The surface this nanobody covers is mostly helical, with a strand along one edge, and it mixes hydrophobic side chains with lysines and aspartates. It belongs to a bacterial plasmid stabilization protein. Every structure and binding effect here comes from computation, with nothing measured.

Target: MGKYKIEFSKPAVKDYMKLPKDYKVLVDLALLKLSEGLPVDIKPLRGEKDIYRLRVGRYRILFLIIEDTLVITKIGPRGDVYK

Starting nanobody: QVQLVESGGGLAKPGGSLRLSCVATGTLFNIHSMGWYRQAPGKDRELVAEIYSVGVPNYADSVKGRFTISRDDAKNAVYLQMSDLKSEDTAVYYCNIGDADAEDGRVRYPDYWGQGTRVTVSS

Here is the predicted structure of the unmutated complex.
Amino acid sequence: MGKYKIEFSKPAVKDYMKLPKDYKVLVDLALLKLSEGLPVDIKPLRGEKDIYRLRVGRYRILFLIIEDTLVITKIGPRGDVYK
Amino acid sequence: QVQLVESGGGLAKPGGSLRLSCVATGTLFNIHSMGWYRQAPGKDRELVAEIYSVGVPNYADSVKGRFTISRDDAKNAVYLQMSDLKSEDTAVYYCNIGDADAEDGRVRYPDYWGQGTRVTVSS
């Protein structure tokens, strides 16, 4: 289980900046754990081949794994992130 | 108990450069955010730049493209490279560090502030 770099797409940066302060902290901690191979709540995204989702409370973080990099593509509440 | 040591302020001419540094010491849980705010005389304190532990920076529109923020987590330090300085950049610059602890899904985030370092840009 390797160590990953974390990269954000431009839309994901905007999503991140919209998060409430508490959730920025929780998302940071979850992403850092994921990057180190520690246990986090991830699943493949239903109906999508190469996209995964990380659950942090009411928010979902969509990402791709490309070699040694986690590419964060979208962040949003459960009802919005899959649209 | 947490102390922030700021340095690098001073006098610059328009178009010049300065580099601000801030180092935190003391007992910290997990430094989530590091950044700089500024306050000009008669104005409210405003965000200049901040950088989160996942490496995402955020800049005020007025400094985008001119200032660069970076952090060194091994030293608990944050830096602001200021280039193409303008007279409207004149202010006292304050280091801000958000130390956050998230345990059992609960978040605590005390903020710490430096005493400020003065930047003056004048011809």
């Amino acid at each position: 289980m390797g160590k990953y770099k974390i990269e954000f797409s431009k839309p994901a940066v905007k999503d991140y900046m919209k998060l409430p302060k508490d959730y920025k902290v929780l998302v940071d901690l979850a992403l850092l754990k994921l990057s180190e191979g520690l246990p986090v709540d991830i699943k493949p995204l239903r109906g999508e081949k190469d996209i995964y989702r990380l659950r942090v409370g009411r928010y979902r973080i969509l990402f791709l794994i490309i070699e040694d990099t986690l590419v964060i593509t979208k962040i949003g509440p459960r009802g919005d992130v899959y649209k | 108990q947490v102390q922030l040591v700021e340095s690098g302020g001073g006098l610059a001419k328009p178009g010049g450069s300065l580099r601000l540094s801030c180092v935190a010491t003391g007992t910290l849980f997990n430094i989530h955010s590091m950044g700089w705010y500024r306050q000009a005389p008669g104005k409210d304190r405003e965000l200049v730049a901040e950088i989160y532990s996942v490496g995402v920076p955020n800049y005020a529109d007025s400094v985008k493209g001119r200032f660069t923020i970076s952090r060194d987590d091994a030293k608990n330090a944050v830096y602001l490279q200021m280039s193409d300085l303008k007279s409207e950049d004149t202010a006292v610059y304050y280091c801000n560090i958000g130390d956050a602890d998230a345990e059992d899904g609960r978040v605590r985030y005390p903020d710490y502030w430096g005493q400020g370092t003065r930047v003056t840009v004048s011809s």

Numbering runs sequentially along each chain rather than following an antibody scheme. All substitutions are in the binder, whose binding loops are CDR1, CDR2 and CDR3. Each trial modifies the running best and is compared with it, and its substitutions are kept only where stated.

## Trial 1

Problem: Before we order Y52W with V56L, do they hurt binding?

Solution: Yes, predicted binding suffers badly. In CDR2, Y52 lies against target Y16, M17 and K24, and V56 against target F8 and Y16. Both replacements are larger and may crowd this patch, but the variant has no reliable placement to inspect.

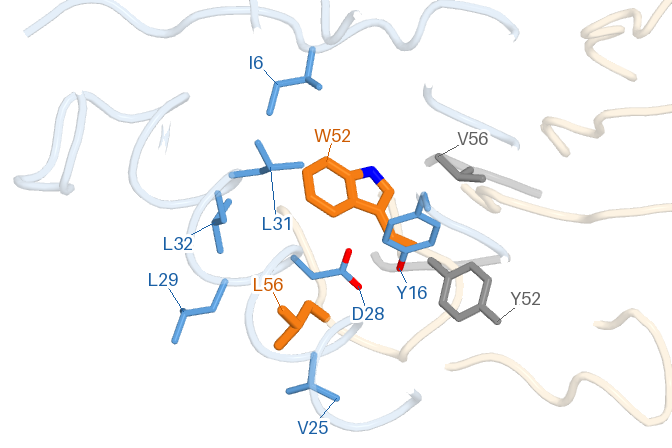
Y52W and V56L near target Y16, D28 and L31, with old side chains gray, new ones orange and target residues blue. The close-ups each come from a single predicted structure, whose polar contacts are dashed; a bond that most other predictions lack is treated as absent in the text.

## Trial 2

Problem: Do F29S and I31V leave binding unchanged?

Solution: No, predicted binding goes up. Neither CDR1 position touches the target consistently, before or after, so contacts do not explain the gain. Smaller side chains might let the loop settle differently. This variant becomes the running best.

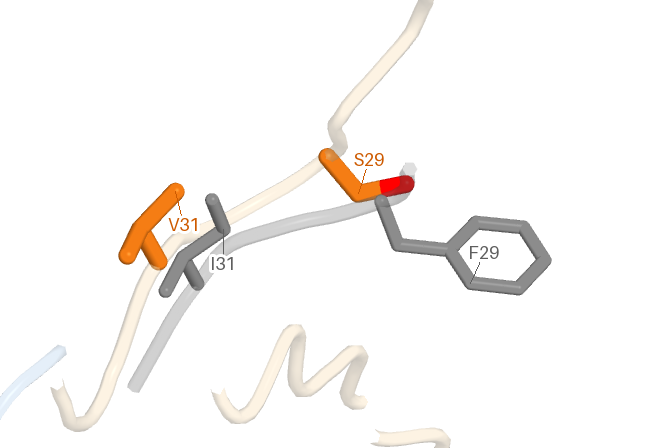
F29S and I31V, with no target residue near enough to draw.

## Trial 3

Problem: What would you expect from Y52R with P57T?

Solution: Much weaker binding is predicted, with no dependable pose. Arginine replaces the ring beside target Y16, M17 and K24, possibly bringing positive charge near that lysine. P57, also in CDR2, has no lasting contact to lose.

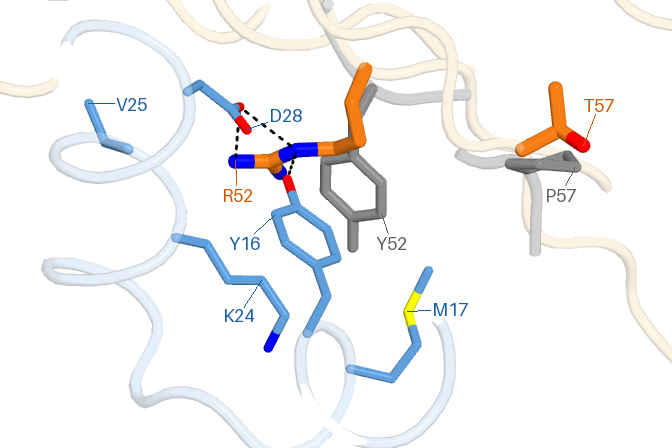
Y52R and P57T, with target Y16, M17 and K24.

## Trial 4

Problem: Do N30E and V54I compromise binding?

Solution: Yes, predicted binding is weaker. In CDR1, E30 rests on target L29, which N30 only grazes. In CDR2, I54 keeps the valine's contacts with target F8, Y16, D28 and L31. Contacts alone do not explain the loss, though glutamate may be unwelcome near target D28, or isoleucine slightly too bulky.

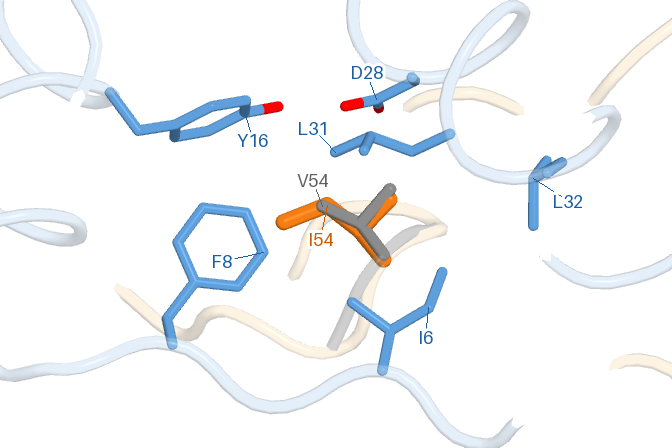
V54I among target F8, Y16, D28 and L31.

## Trial 5

Problem: Suppose we order H32K with Y109K. Does binding suffer?

Solution: Yes, heavily, by prediction. H32 in CDR1 sits against target K24, V25 and D28 and hydrogen-bonds to D28, whereas K32 holds no stable contact. Y109 in CDR3 covers target K21, D22 and V25 and hydrogen-bonds to the D22 backbone, whereas K109 merely brushes V25.

Binder V31 gains contact with target L29, but binder A100 loses target V25 and binder V107 loses target D22. Flexible lysines appear to be poor substitutes for these rings, even with target aspartates nearby.

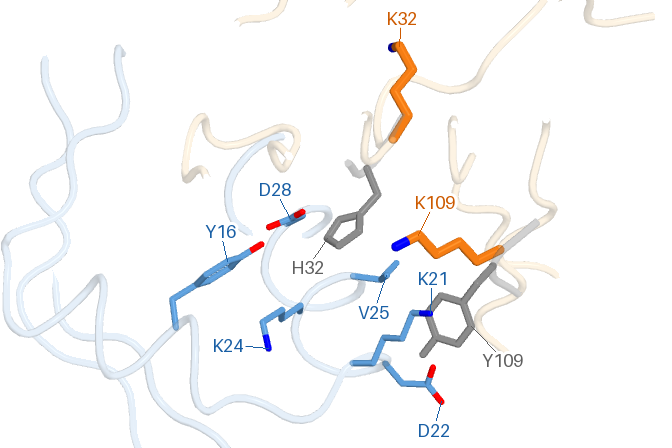
Y109K and H32K, with target K21, D22, K24, V25 and D28.

## Trial 6

Problem: Is binding unchanged by Y52L with V54A?

Solution: No, it drops sharply in the prediction, and the pose is uncertain. Y52 and V54 both lean on target Y16, with V54 also reaching target F8 and L31. The replacements are nonpolar but smaller, and may leave this patch underfilled.

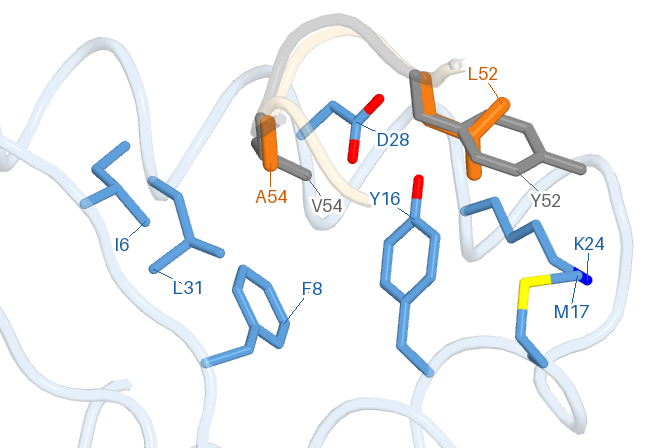
V54A and Y52L laid onto the earlier design's pose, with target F8, Y16, M17 and L31.

## Trial 7

Problem: What, if anything, should N30G and Y52D do to binding?

Solution: They are expected to weaken it greatly, and no convincing complex emerges. Glycine gives up only a glancing touch on target L29. Aspartate puts a short, charged group where a ring meets target Y16 and M17, plausibly the greater cost.

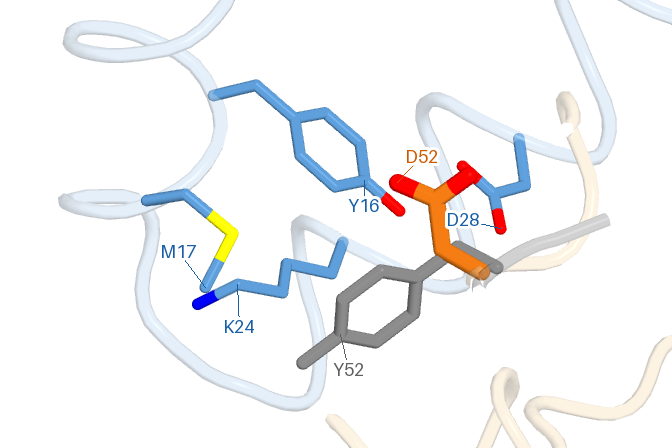
Y52D laid onto the earlier design's pose, with target Y16, M17, K24 and D28.

## Trial 8

Problem: Tell me whether N30R with P57T compromises binding.

Solution: It does not; predicted binding strengthens. R30 lies against target L29, which N30 scarcely reaches, while position 57 still makes no regular contact. E30 also reaches that leucine, so arginine's positive charge near target D28 may matter, although no salt bridge appears and T57 could contribute. This is the new running best.

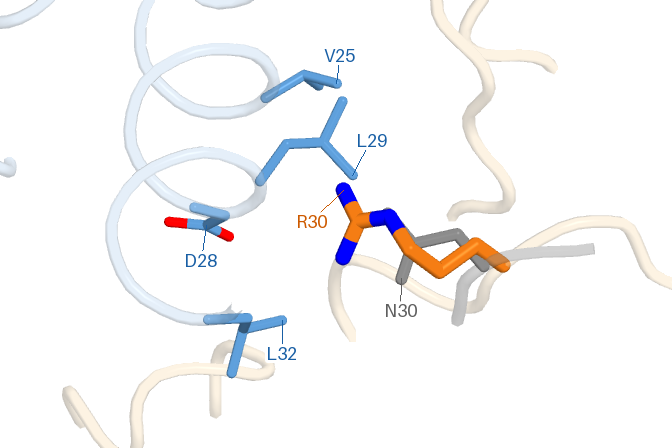
N30R beside target V25, D28, L29 and L32.

## Trial 9

Problem: Before H32W and V56S go on the order sheet, do they hurt binding?

Solution: Yes, the predicted loss is large, with no trustworthy pose. Tryptophan may be too big to reproduce the hydrogen bond from H32 to target D28. Serine removes the nonpolar surface that V56 offers target F8 and Y16.

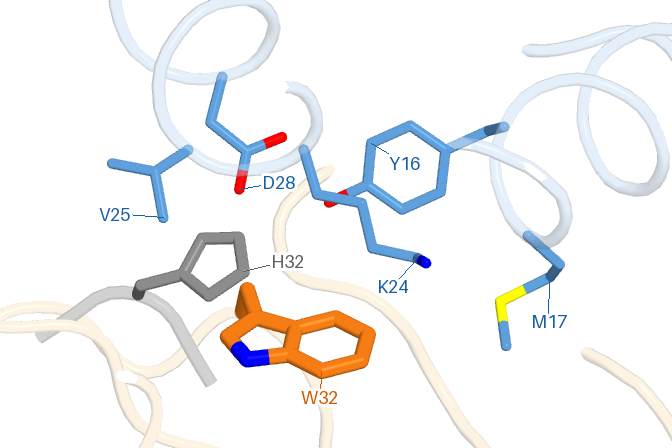
H32W with target K24, V25 and D28.

## Trial 10

Problem: Do Y52T and Y109D leave binding as it is?

Solution: No, computed binding falls steeply, and the binder cannot be placed reliably. Two broad rings disappear, one against target Y16, M17 and K24, the other against target K21 and D22. Short polar side chains probably cannot cover the same ground.

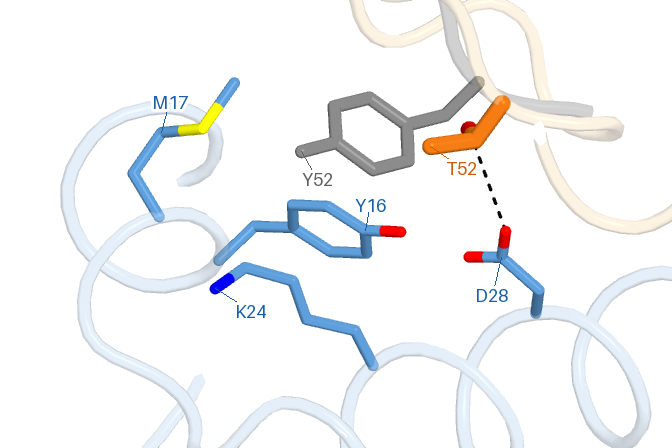
Y52T with target Y16, M17 and K24.

## Trial 11

Problem: What do you expect of R30I with H32E?

Solution: Far weaker binding is predicted, without a settled pose. Isoleucine could in principle suit target L29, the partner of R30. Glutamate, however, replaces the hydrogen-bond partner of target D28 with a like charge, making repulsion a reasonable suspicion.

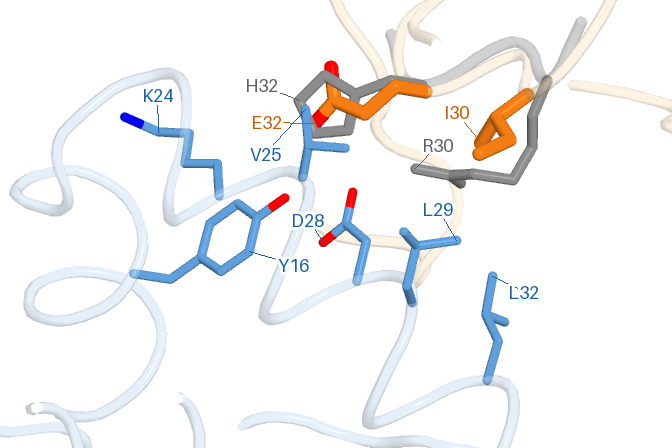
H32E and R30I, with target K24, V25, D28 and L29.

## Trial 12

Problem: Is binding compromised by Y52E and V54L?

Solution: Yes, severely in the model, which finds no credible pose. Glutamate might pair with target K24, but sacrifices the ring against target Y16 and M17. Leucine branches differently from valine and may fit poorly among target F8, Y16, L31 and L32.

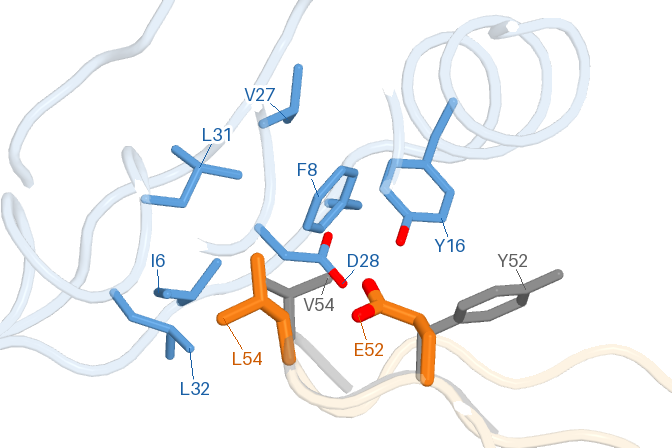
V54L and Y52E laid onto the earlier design's pose, with target F8, Y16, L31 and L32.

## Trial 13

Problem: If we order Y52S with V54T, does binding suffer?

Solution: Yes, predicted binding is much poorer, and the placement is doubtful. Threonine keeps valine's shape but brings a hydroxyl to the hydrophobic patch around target F8 and L31. Serine strips away the neighboring ring, so either substitution could be responsible.

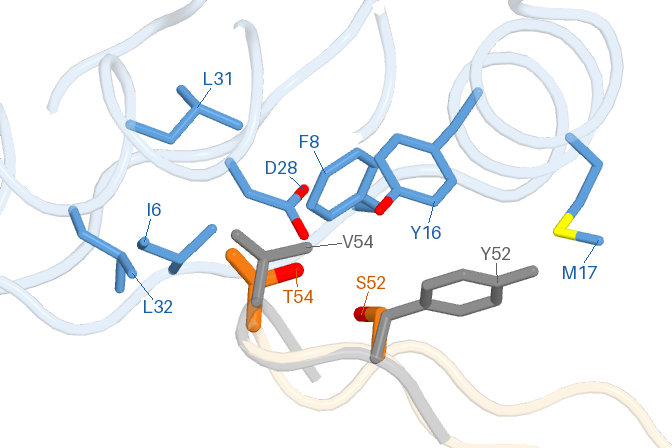
V54T and Y52S laid onto the earlier design's pose, with target F8, Y16, M17 and L31.

## Trial 14

Problem: Does binding stay the same with G98I and A102V?

Solution: No, it is predicted to rise. In CDR3, I98 just reaches target K21, where glycine has no steady partner. V102 settles against target L26, while alanine only skims L26 and L29. Added nonpolar contact may explain the gain, though the two contributions cannot be separated. The pair joins the running best.

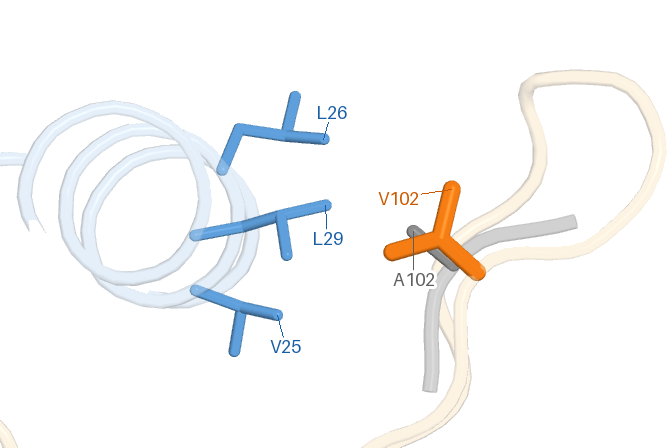
A102V beside target V25, L26 and L29.

## Trial 15

Problem: What should H32K with Y52F do to binding?

Solution: It is expected to weaken it greatly, leaving no clear pose. Phenylalanine keeps the ring that meets target Y16 and M17, dropping only the hydroxyl. Lysine again displaces the histidine bonded to target D28, so we cannot conclude that the hydroxyl matters.

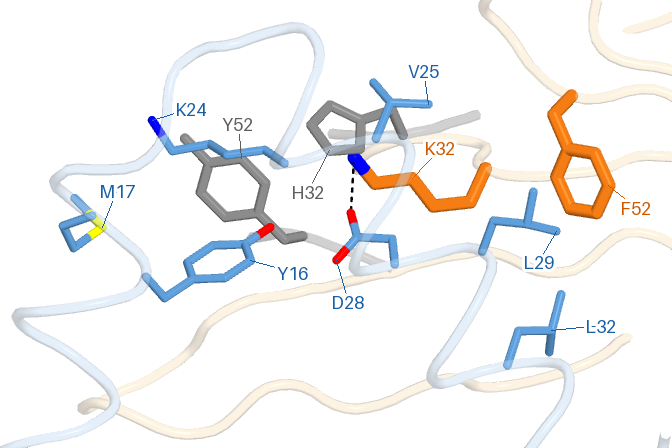
H32K and Y52F, with target Y16, M17, K24 and D28.

## Trial 16

Problem: On the present running best, do Y52T and Y109D compromise binding?

Solution: Yes, the predicted loss is again large, but now there is a pose to examine. T52 retains target Y16 and loses target M17 and K24, while binder V54 also loses target Y16. D109 forms a salt bridge with target K21 but sits near the like charge of target D22. The salt bridge apparently cannot repay that repulsion and the lost packing.

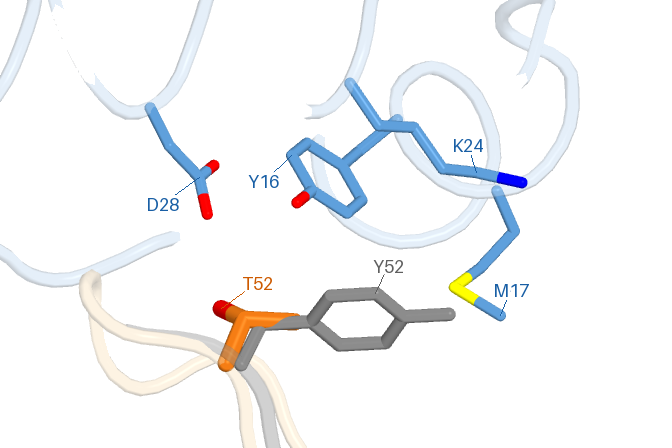
Y52T beside target Y16, M17, K24 and D28.

## Trial 17

Problem: Before ordering V56A with Y109F, should we expect harm to binding?

Solution: Yes, predicted binding suffers greatly, and no pose is convincing. Alanine shortens the side chain touching target F8 and Y16, while phenylalanine removes the hydroxyl from the ring beside target K21 and D22. Both changes are modest, and we cannot tell which costs more.

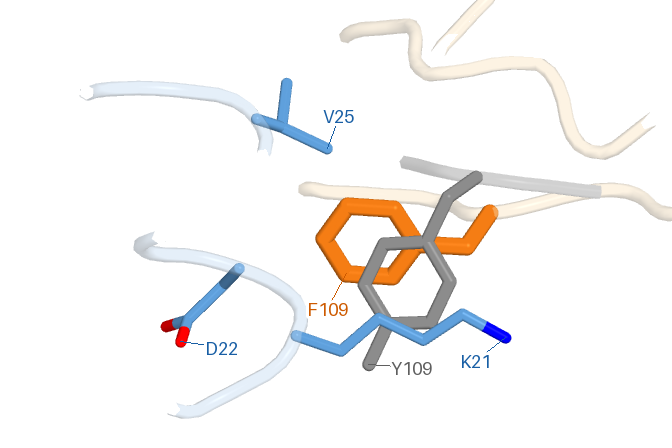
Y109F laid onto the earlier design's pose, with target K21, D22 and V25.

## Trial 18

Problem: Do Y52I and S53T leave binding unchanged?

Solution: No, modelled binding goes far down, with the pose unresolved. Isoleucine lacks the flat ring that meets target Y16 and M17. S53 in CDR2 hydrogen-bonds to target D28, and although threonine keeps a hydroxyl, its methyl group could disturb that geometry.

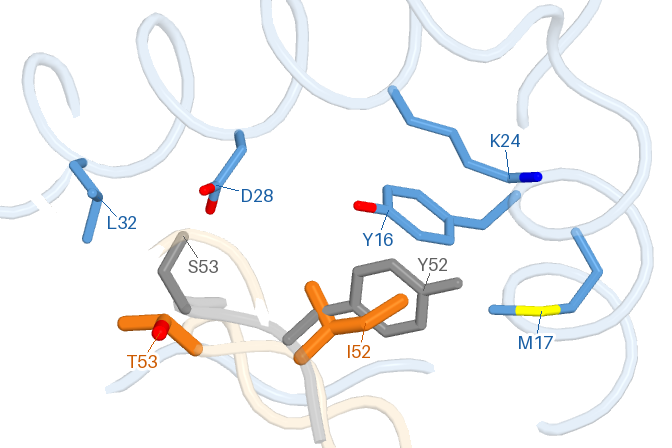
Y52I and S53T, with target Y16, M17, K24 and D28.

## Trial 19

Problem: What would you expect R30F and A100S to do?

Solution: Essentially nothing, according to the prediction. F30 extends beyond target L29 to D28 and L32, but binder H32 loses its packing against target D28. In CDR3, S100 touches target V25 just as alanine does. Gain and loss may cancel, and the running best stands.

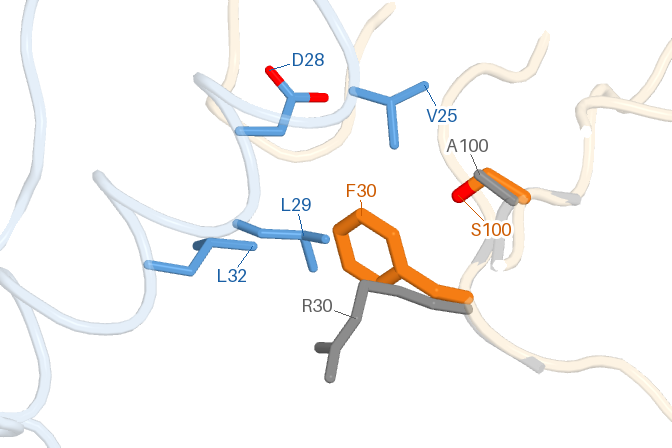
R30F and A100S, with target V25, D28, L29 and L32.

## What the target wants

The best design overall comes from trial 14 and carries F29S, N30R, I31V, P57T, G98I and A102V. It is predicted to bind far better than the start, with a confidently modelled interface.

Final nanobody: QVQLVESGGGLAKPGGSLRLSCVATGTLSRVHSMGWYRQAPGKDRELVAEIYSVGVTNYADSVKGRFTISRDDAKNAVYLQMSDLKSEDTAVYYCNIIDADVEDGRVRYPDYWGQGTRVTVSS

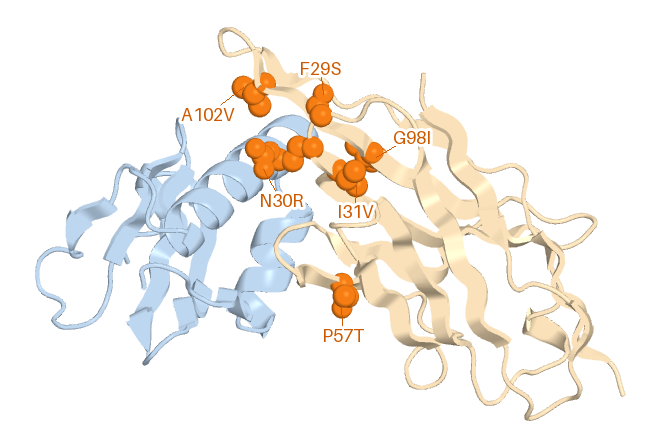
The final complex, with the target pale blue, the binder pale orange and side chains that differ from the start as orange spheres.

The predictions favor keeping the core of the interface. In CDR2, that means the Y52 ring against target Y16, M17 and K24, and compact hydrophobic valines at 54 and 56 against target F8 and Y16. Binder H32 and S53 supply hydrogen bonds to target D28, and Y109 covers target K21 and D22. Binder N58 touches target M17 and binder V107 meets target D22, V25 and L26, though neither is varied here.

Room for improvement appears at the edges. The predictions favor arginine at binder position 30 against target L29, with phenylalanine plus S100 doing about as well. They also favor larger nonpolar side chains at 98 and 102, near target K21 and L26, and the smaller S29 and V31 in CDR1.

They discourage resizing the core valines, trading the rings at 32, 52 and 109 for short or charged side chains, and placing acids near target D22 or D28. Because every trial pairs two substitutions, these preferences for individual positions remain inferences.